Side-chain requirements for a minibinder against a bacterial hydrolase

The site on this bacterial hydrolase poses a mixed chemical problem. Nonpolar and aromatic side chains lie among acidic and basic ones, spread over helices and loops, so a binder has to cover oily surface while accommodating the charges around it. The starting design is a 67-residue minibinder with three helices. All structures and binding effects described here are computed predictions, not experimental observations.

Target sequence: MINQDSKIIAVDFDGTIVEDKYPDIGKPMLFAFDTLRKLQEDGHRLILWTYRYGSKLQEAVDFCAENGVEFYAVNCSFTEEEFNMKTASRKINADLFIDDRNIGGFPGWGQVYHMISGESPDNESAGKPVKTKKKKGLFRF

Starting binder sequence: QNLSPAERRREARKILEEDLEALGVPEEEATPADFFISLVLLRDELRNPAAKRRRRRFARRQRRRRQ

Backbone model:
């Protein structure tokens, strides 16, 4: 049974999970794999949605698997989907898209988790966690 | 294990600082949301020691590949 809070989340690779060093694999972005693993543990399904193809796509898939992230589907809406312009859309069917080219920019993996989970800091962690809290609206819950 | 709020903040800060160092990310680039997720990760590790071991194993793999 699908949890009503569960989302299908499309995630880009270069510039989002890792620094963009295409065709090479760059360094992981801060908390990228921790967040992705946590999202999967929370019941979400992840789709890898990337411009990579061929051997370079397989390298990205393998790299993520080595970091504990295995995708529900890769560059398609579900495993074994075959693209056919007469019967399917090129746009994959996902609830959310995480990409460094979002109009507002990539907000960072911590903010992504906060936005998807709806969790907020509570009074048990109420010490001022950061000195750079100049934009209160960013963490107003 | 029953950490005080101050102890939780200190331990979550360690998680954040270790990841920043391992990835070569300057501390000033970390955001309040990065600290928030470090608190979430700490919570999971306190509830399940295996989660801490899994996370540490992946961190070692990332460091080896960067070197």
């Amino acid at each position: 049974m699908i949890n009503q809070d569960s989302k299908i989340i499309a995630v880009d690779f270069d510039g989002t999970i890792v620094e963009d060093k295409y065709p090479d694999i760059g360094k992981p972005m801060l908390f990228a794999f921790d967040t992705l693993r946590k999202l999967q543990e929370d019941g979400h399904r992840l789709i890898l949605w990337t411009y990579r193809y061929g051997s370079k796509l397989q390298e990205a898939v393998d790299f993520c698997a080595e970091n504990g992230v295995e995708f529900y589907a890769v560059n398609c809406s579900f495993t074994e989907e075959e693209f056919n312009m007469k019967t399917a859309s090129r746009k994959i069917n996902a609830d959310l898209f995480i990409d460094d080219r979002n109009i507002g920019g990539f907000p960072g993996w911590g903010q992504v988790y906060h936005m998807i989970s709806g969790e907020s800091p509570d009074n048990e962690s109420a010490g001022k966690p950061v000195k750079t809290k100049k934009k209160k609206g960013l963490f107003r819950f | 294990q029953n950490l005080s709020p101050a102890e939780r903040r200190r331990e979550a800060r360690k998680i954040l600082e270790e990841d920043l160092e391992a990835l070569g990310v300057p501390e000033e680039e970390a955001t309040p949301a990065d600290f928030f997720i470090s608190l979430v990760l700490l919570r999971d590790e306190l509830r399940n020691p295996a989660a801490k071991r899994r996370r540490r194993r992946f961190a070692r793999r990332q460091r080896r590949r960067r070197q």

Each variant is made from and compared with the template, meaning the best design so far.

D44P replaces an aspartate in binder helix 2 that forms a salt bridge with target K38 and lies near target E41. The edit is predicted to be very harmful. No reliable binding mode emerges, probably because proline both removes the charge pair and disrupts the helical backbone.

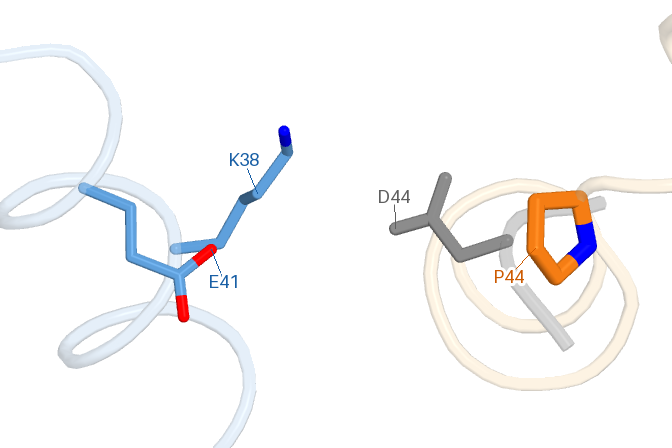
D44P beside target K38 and E41, with the old side chain in gray, the new one in orange and target residues in blue. The close-ups each come from a single predicted structure, whose polar contacts are dashed; the text counts only contacts that most of the models share.

In helix 1, L16E changes a leucine that rests against target F31. The calculation strongly disfavors this variant and cannot place it with confidence. A carboxylate is likely costly to bury against a phenyl ring.

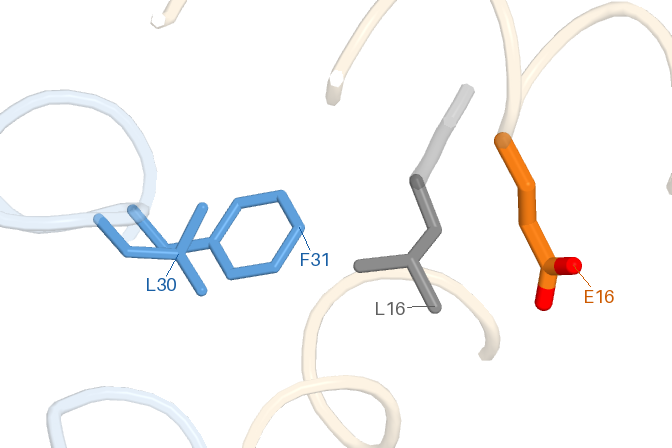
L16E with target L30 and F31.

A33V enlarges a helix 2 alanine that touches target G110 and Q111. Binding is predicted to be much weaker, and the arrangement of the complex becomes uncertain. The close approach to a glycine may leave no room for a branched side chain.

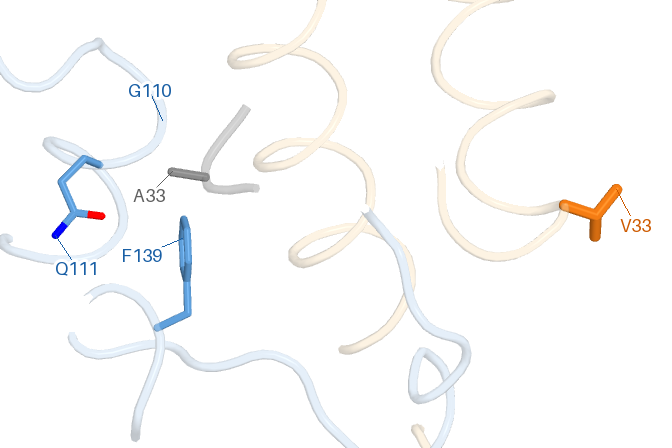
A33V laid onto the template's pose, with target G110, Q111 and F139.

P32W puts tryptophan in place of the helix 2 proline that contacts target F139. This is predicted to do substantial harm. With no dependable complex to inspect, the cause could be added bulk or the loss of proline's backbone constraint.

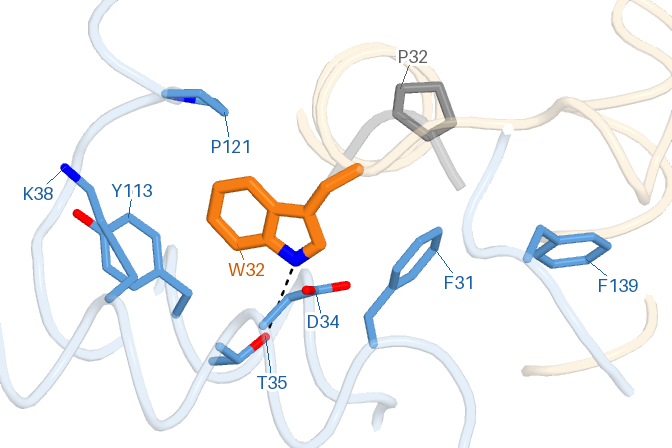
P32W among target residues including F31, Y113, P121 and F139.

D19I replaces a helix 1 aspartate that lies against target F31, near the like charge of target D34. The variant is heavily disfavored by the calculation and has no well-defined placement. Removing the charge is evidently not enough; isoleucine branches next to the backbone and may fit this helical position poorly.

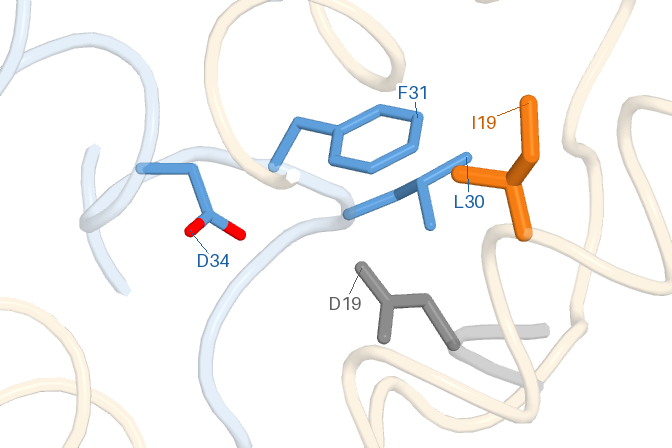
D19I superimposed on the template's pose, with target L30, F31 and D34.

D34E lengthens the binder's own D34, a helix 2 residue touching target L30 and F31. Much weaker binding is predicted, without a trustworthy docking geometry. Because the charge is unchanged, the result suggests that aspartate's length or shape matters.

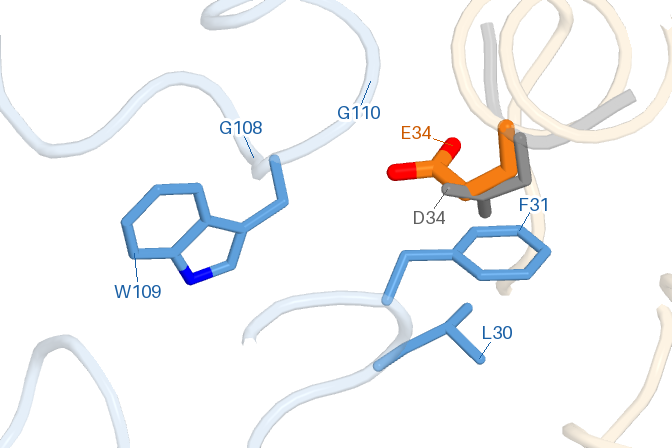
Binder edit D34E with target L30, F31, G108, W109 and G110.

R43N changes a helix 2 arginine that pairs with target E119 and sits near the positive charge of target K38. The edit is predicted to be harmful. Asparagine makes no lasting target contact, so losing the salt bridge appears to outweigh any relief from repulsion.

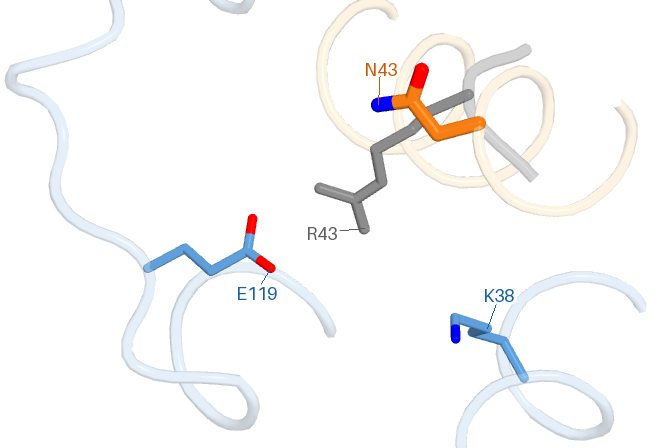
R43N with target K38 and E119.

L41Y acts on a helix 2 leucine nestled against target F31 and D34. The calculation strongly disfavors it and settles on no clear binding mode. The space may be too tight for a rigid ring with a polar tip.

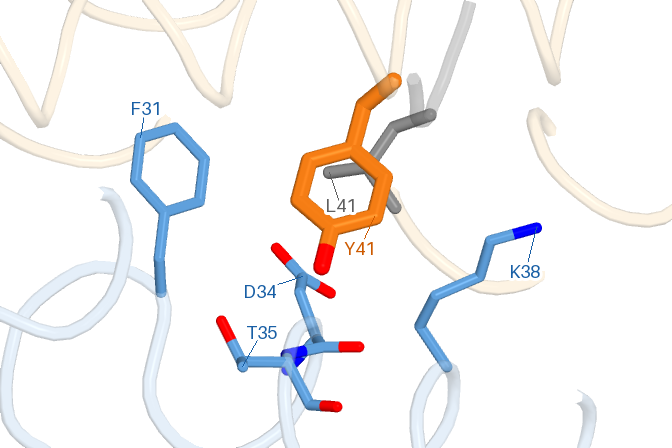
L41Y with target F31, D34, T35 and K38.

Back in helix 1, L20D replaces a leucine in contact with target L30. This variant is predicted to bind far more weakly, and its position on the target is unresolved. A short, charged side chain presumably cannot sustain the nonpolar contact between the two leucines.

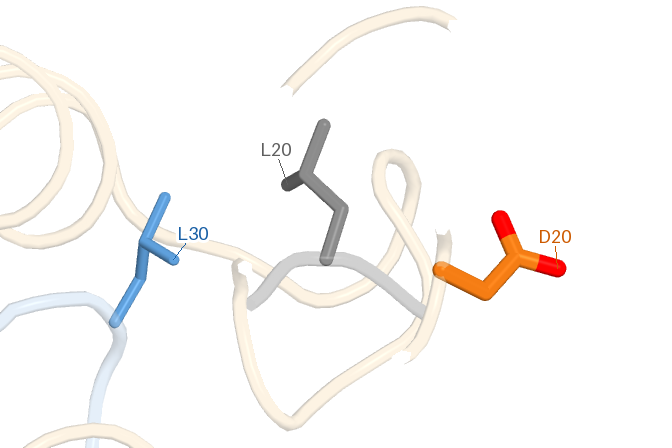
L20D overlaid on the template's pose, with target L30.

L39Y exchanges a helix 2 leucine that touches target S125. The edit is predicted to be helpful, and this variant becomes the template. Tyrosine lies against target E124 and S125 and hydrogen bonds to E124, while binder R9 gains hydrogen bonds to the backbone of target N123 and A126. The longer reach and the hydroxyl probably suit this polar loop.

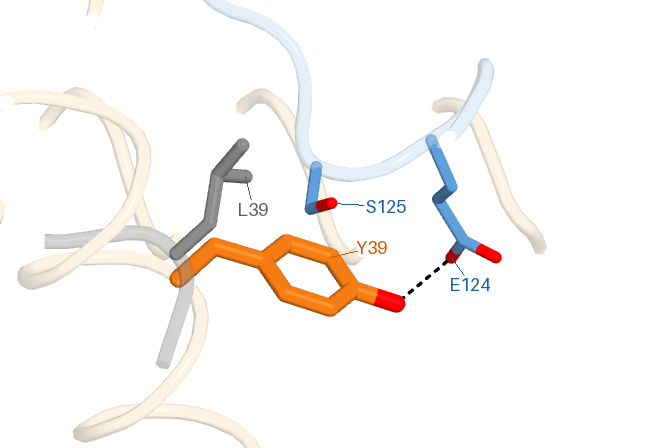
L39Y with target E124 and S125.

F36L shrinks a helix 2 phenylalanine surrounded by target Y113, H114, E119, P121 and S125. Weaker binding is predicted. Leucine keeps only the contact with target P121, the binder shifts, and helix 1 loses contacts with target N123 and E124. The broad ring seems to span a surface that leucine cannot.

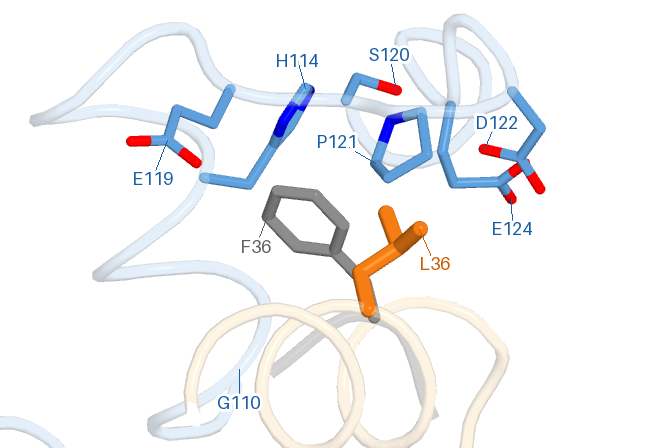
F36L among target residues including H114, E119, P121 and E124.

In helix 3, Q62R replaces a glutamine resting on target P28. The edit is predicted to be harmless but brings no gain, so the template stands. Arginine finds no stable partner on the target, suggesting that the original contact contributes little.

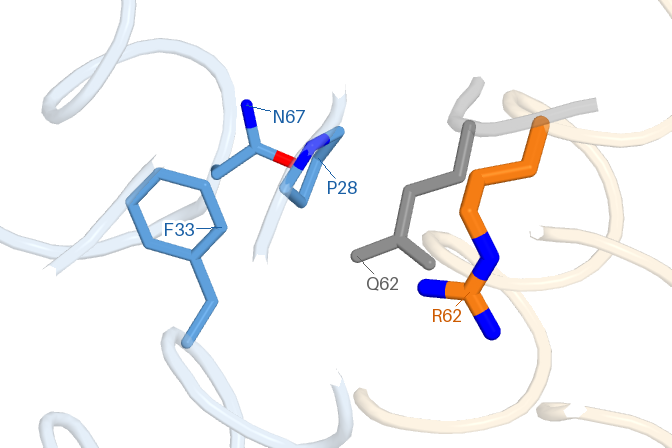
Q62R with target P28, F33 and N67.

P32S substitutes serine for the helix 2 proline, which touches target G127 in the current template. The calculation disfavors this by a wide margin. Serine holds no persistent target contact, and the binder moves. Since both a large and a small replacement fare badly, proline's backbone constraint is the likelier requirement.

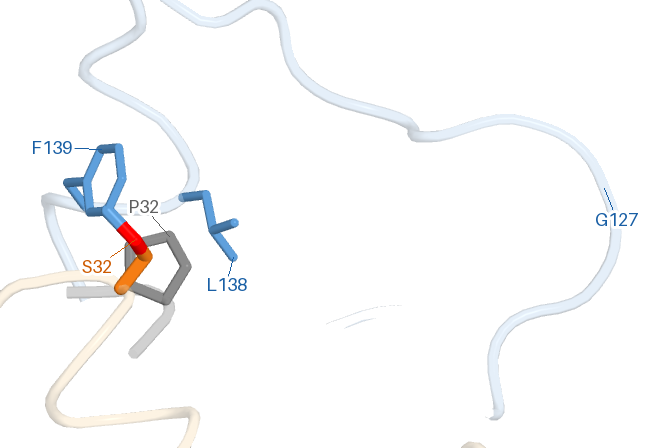
P32S with target G127, L138 and F139.

D19Y places tyrosine where the helix 1 aspartate meets target F31 and approaches target D34. The variant is predicted to bind much more tightly and becomes the template, with L39Y retained. The ring contacts target L30, F31 and D34 and adds a hydrogen bond to D34. Elsewhere, binder I15 leaves target F31 and helix 3 contacts rearrange. The gain plausibly comes from replacing a repelled charge with a side chain that fits the nonpolar patch, as isoleucine apparently does not.

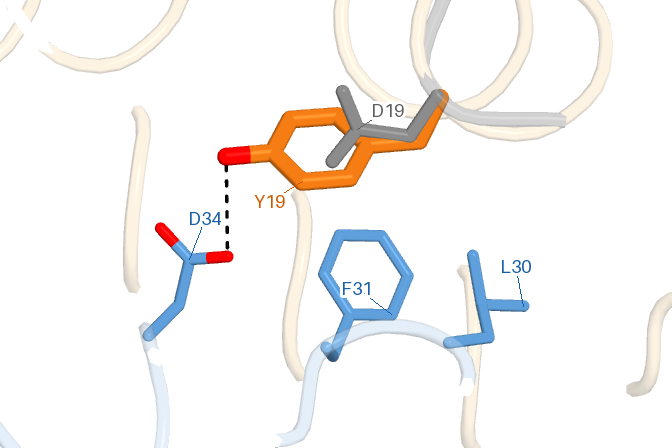
D19Y with target L30, F31 and D34.

D34V makes binder D34, now touching only target L30, nonpolar. The predicted effect is severely harmful, and no convincing complex forms. Together with D34E, this points to a need for aspartate's particular size and polarity, although its target contacts do not explain why.

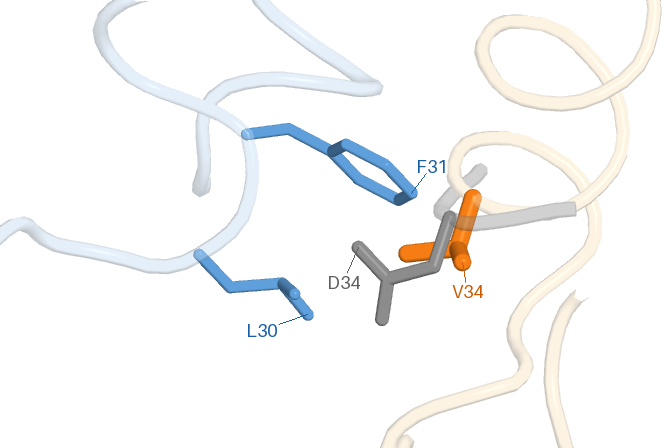
Binder edit D34V with target L30 and F31.

Y19M replaces the helix 1 tyrosine that covers target L30 and F31 and hydrogen bonds to target D34. Predicted binding is about the same, and the template keeps tyrosine. Methionine touches only target F31; binder I15 regains that ring, while binder R8 and R9 lose polar links to target N123 and E124. Tyrosine's hydrogen bond thus looks dispensable. What the two residues share is a long, uncharged side chain without a branch next to the backbone.

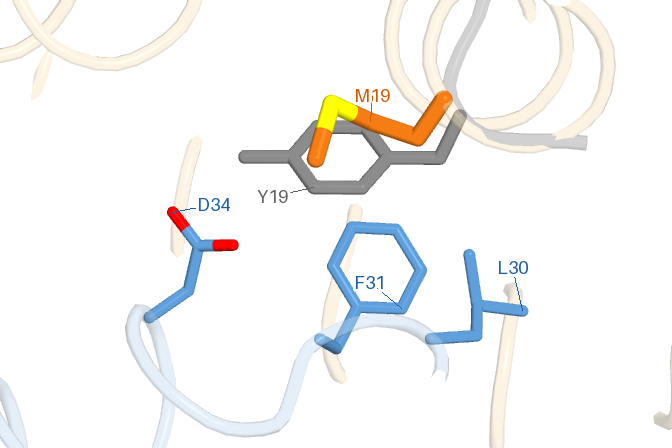
Y19M with target L30, F31 and D34.

L16K introduces a positive charge at the helix 1 leucine beside target F31. It is strongly disfavored by the calculation. Lysine still reaches that ring, but the binder is displaced and its P5, R8 and R9 lose contacts with target N123 and E124. Charges of both signs are costly here, which implies a need for a nonpolar side chain.

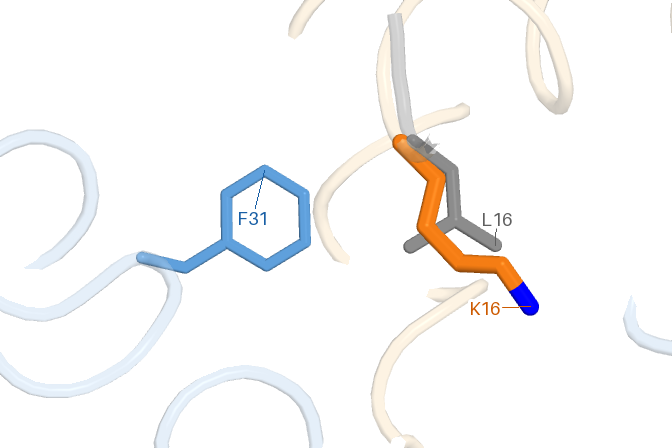
L16K with target F31.

P5K alters a proline early in helix 1 that touches target E124. The calculation is indifferent to the edit, which is not carried forward. Lysine contacts the same glutamate without forming a salt bridge, which may be why the opposite charge adds nothing.

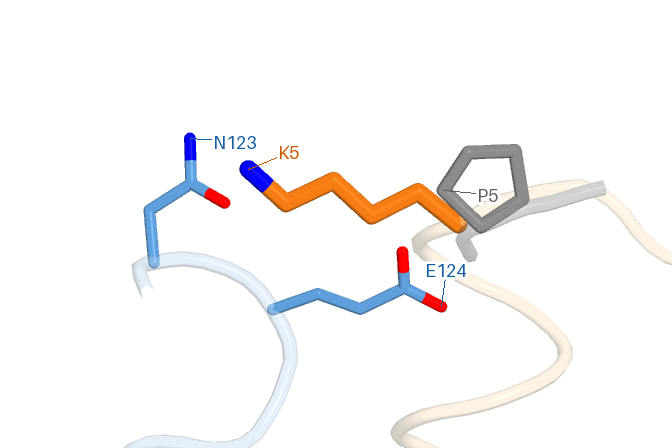
P5K with target N123 and E124.

F35L trims a helix 2 phenylalanine lying along target S125, A126 and G127. The change is predicted to be harmless, with no advantage over the template. Leucine has no consistent target contact, and binder R8 and R9 lose a salt bridge and backbone hydrogen bonds at target N123 and E124. These particular loop contacts therefore seem to carry little weight.

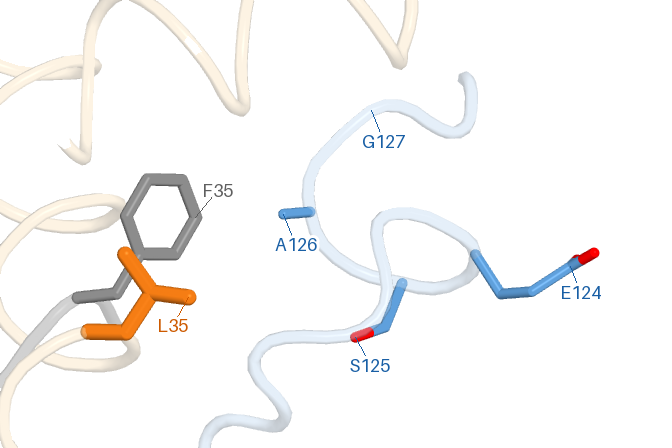
F35L with target E124, S125, A126 and G127.

The best design overall is D19Y+L39Y. It has a confidently modelled interface and is predicted to bind much more tightly than the starting design.

Final binder sequence: QNLSPAERRREARKILEEYLEALGVPEEEATPADFFISYVLLRDELRNPAAKRRRRRFARRQRRRRQ

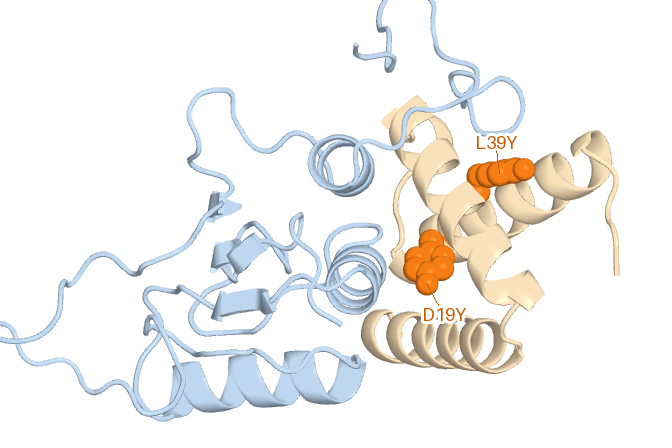
The whole final complex, with the target in pale blue, the binder in pale orange and the side chains changed by D19Y+L39Y as orange spheres.

The predictions favor a binder that covers target L30 and F31 with well-fitted, largely nonpolar side chains: leucines at binder positions 16, 20 and 41, and tyrosine or methionine at 19. They also favor phenylalanine at 36, against target Y113, H114 and P121, and tyrosine at 39, reaching target E124. Binder R43 and D44 are best kept opposite target E119 and K38, although the proline edit at 44 does not separate charge from backbone effects. In helix 2, P32, A33 and D34 are preferred to every replacement tried.

The changes to avoid, according to the calculation, are a charge at binder position 16, aspartate at 20, aspartate or isoleucine at 19, added bulk at 33 or 41, loss of the ring at 36, and proline at 44. Binder positions 5, 35 and 62 each tolerate the one substitution tried, so touching this target in a model does not by itself make a residue important to predicted binding.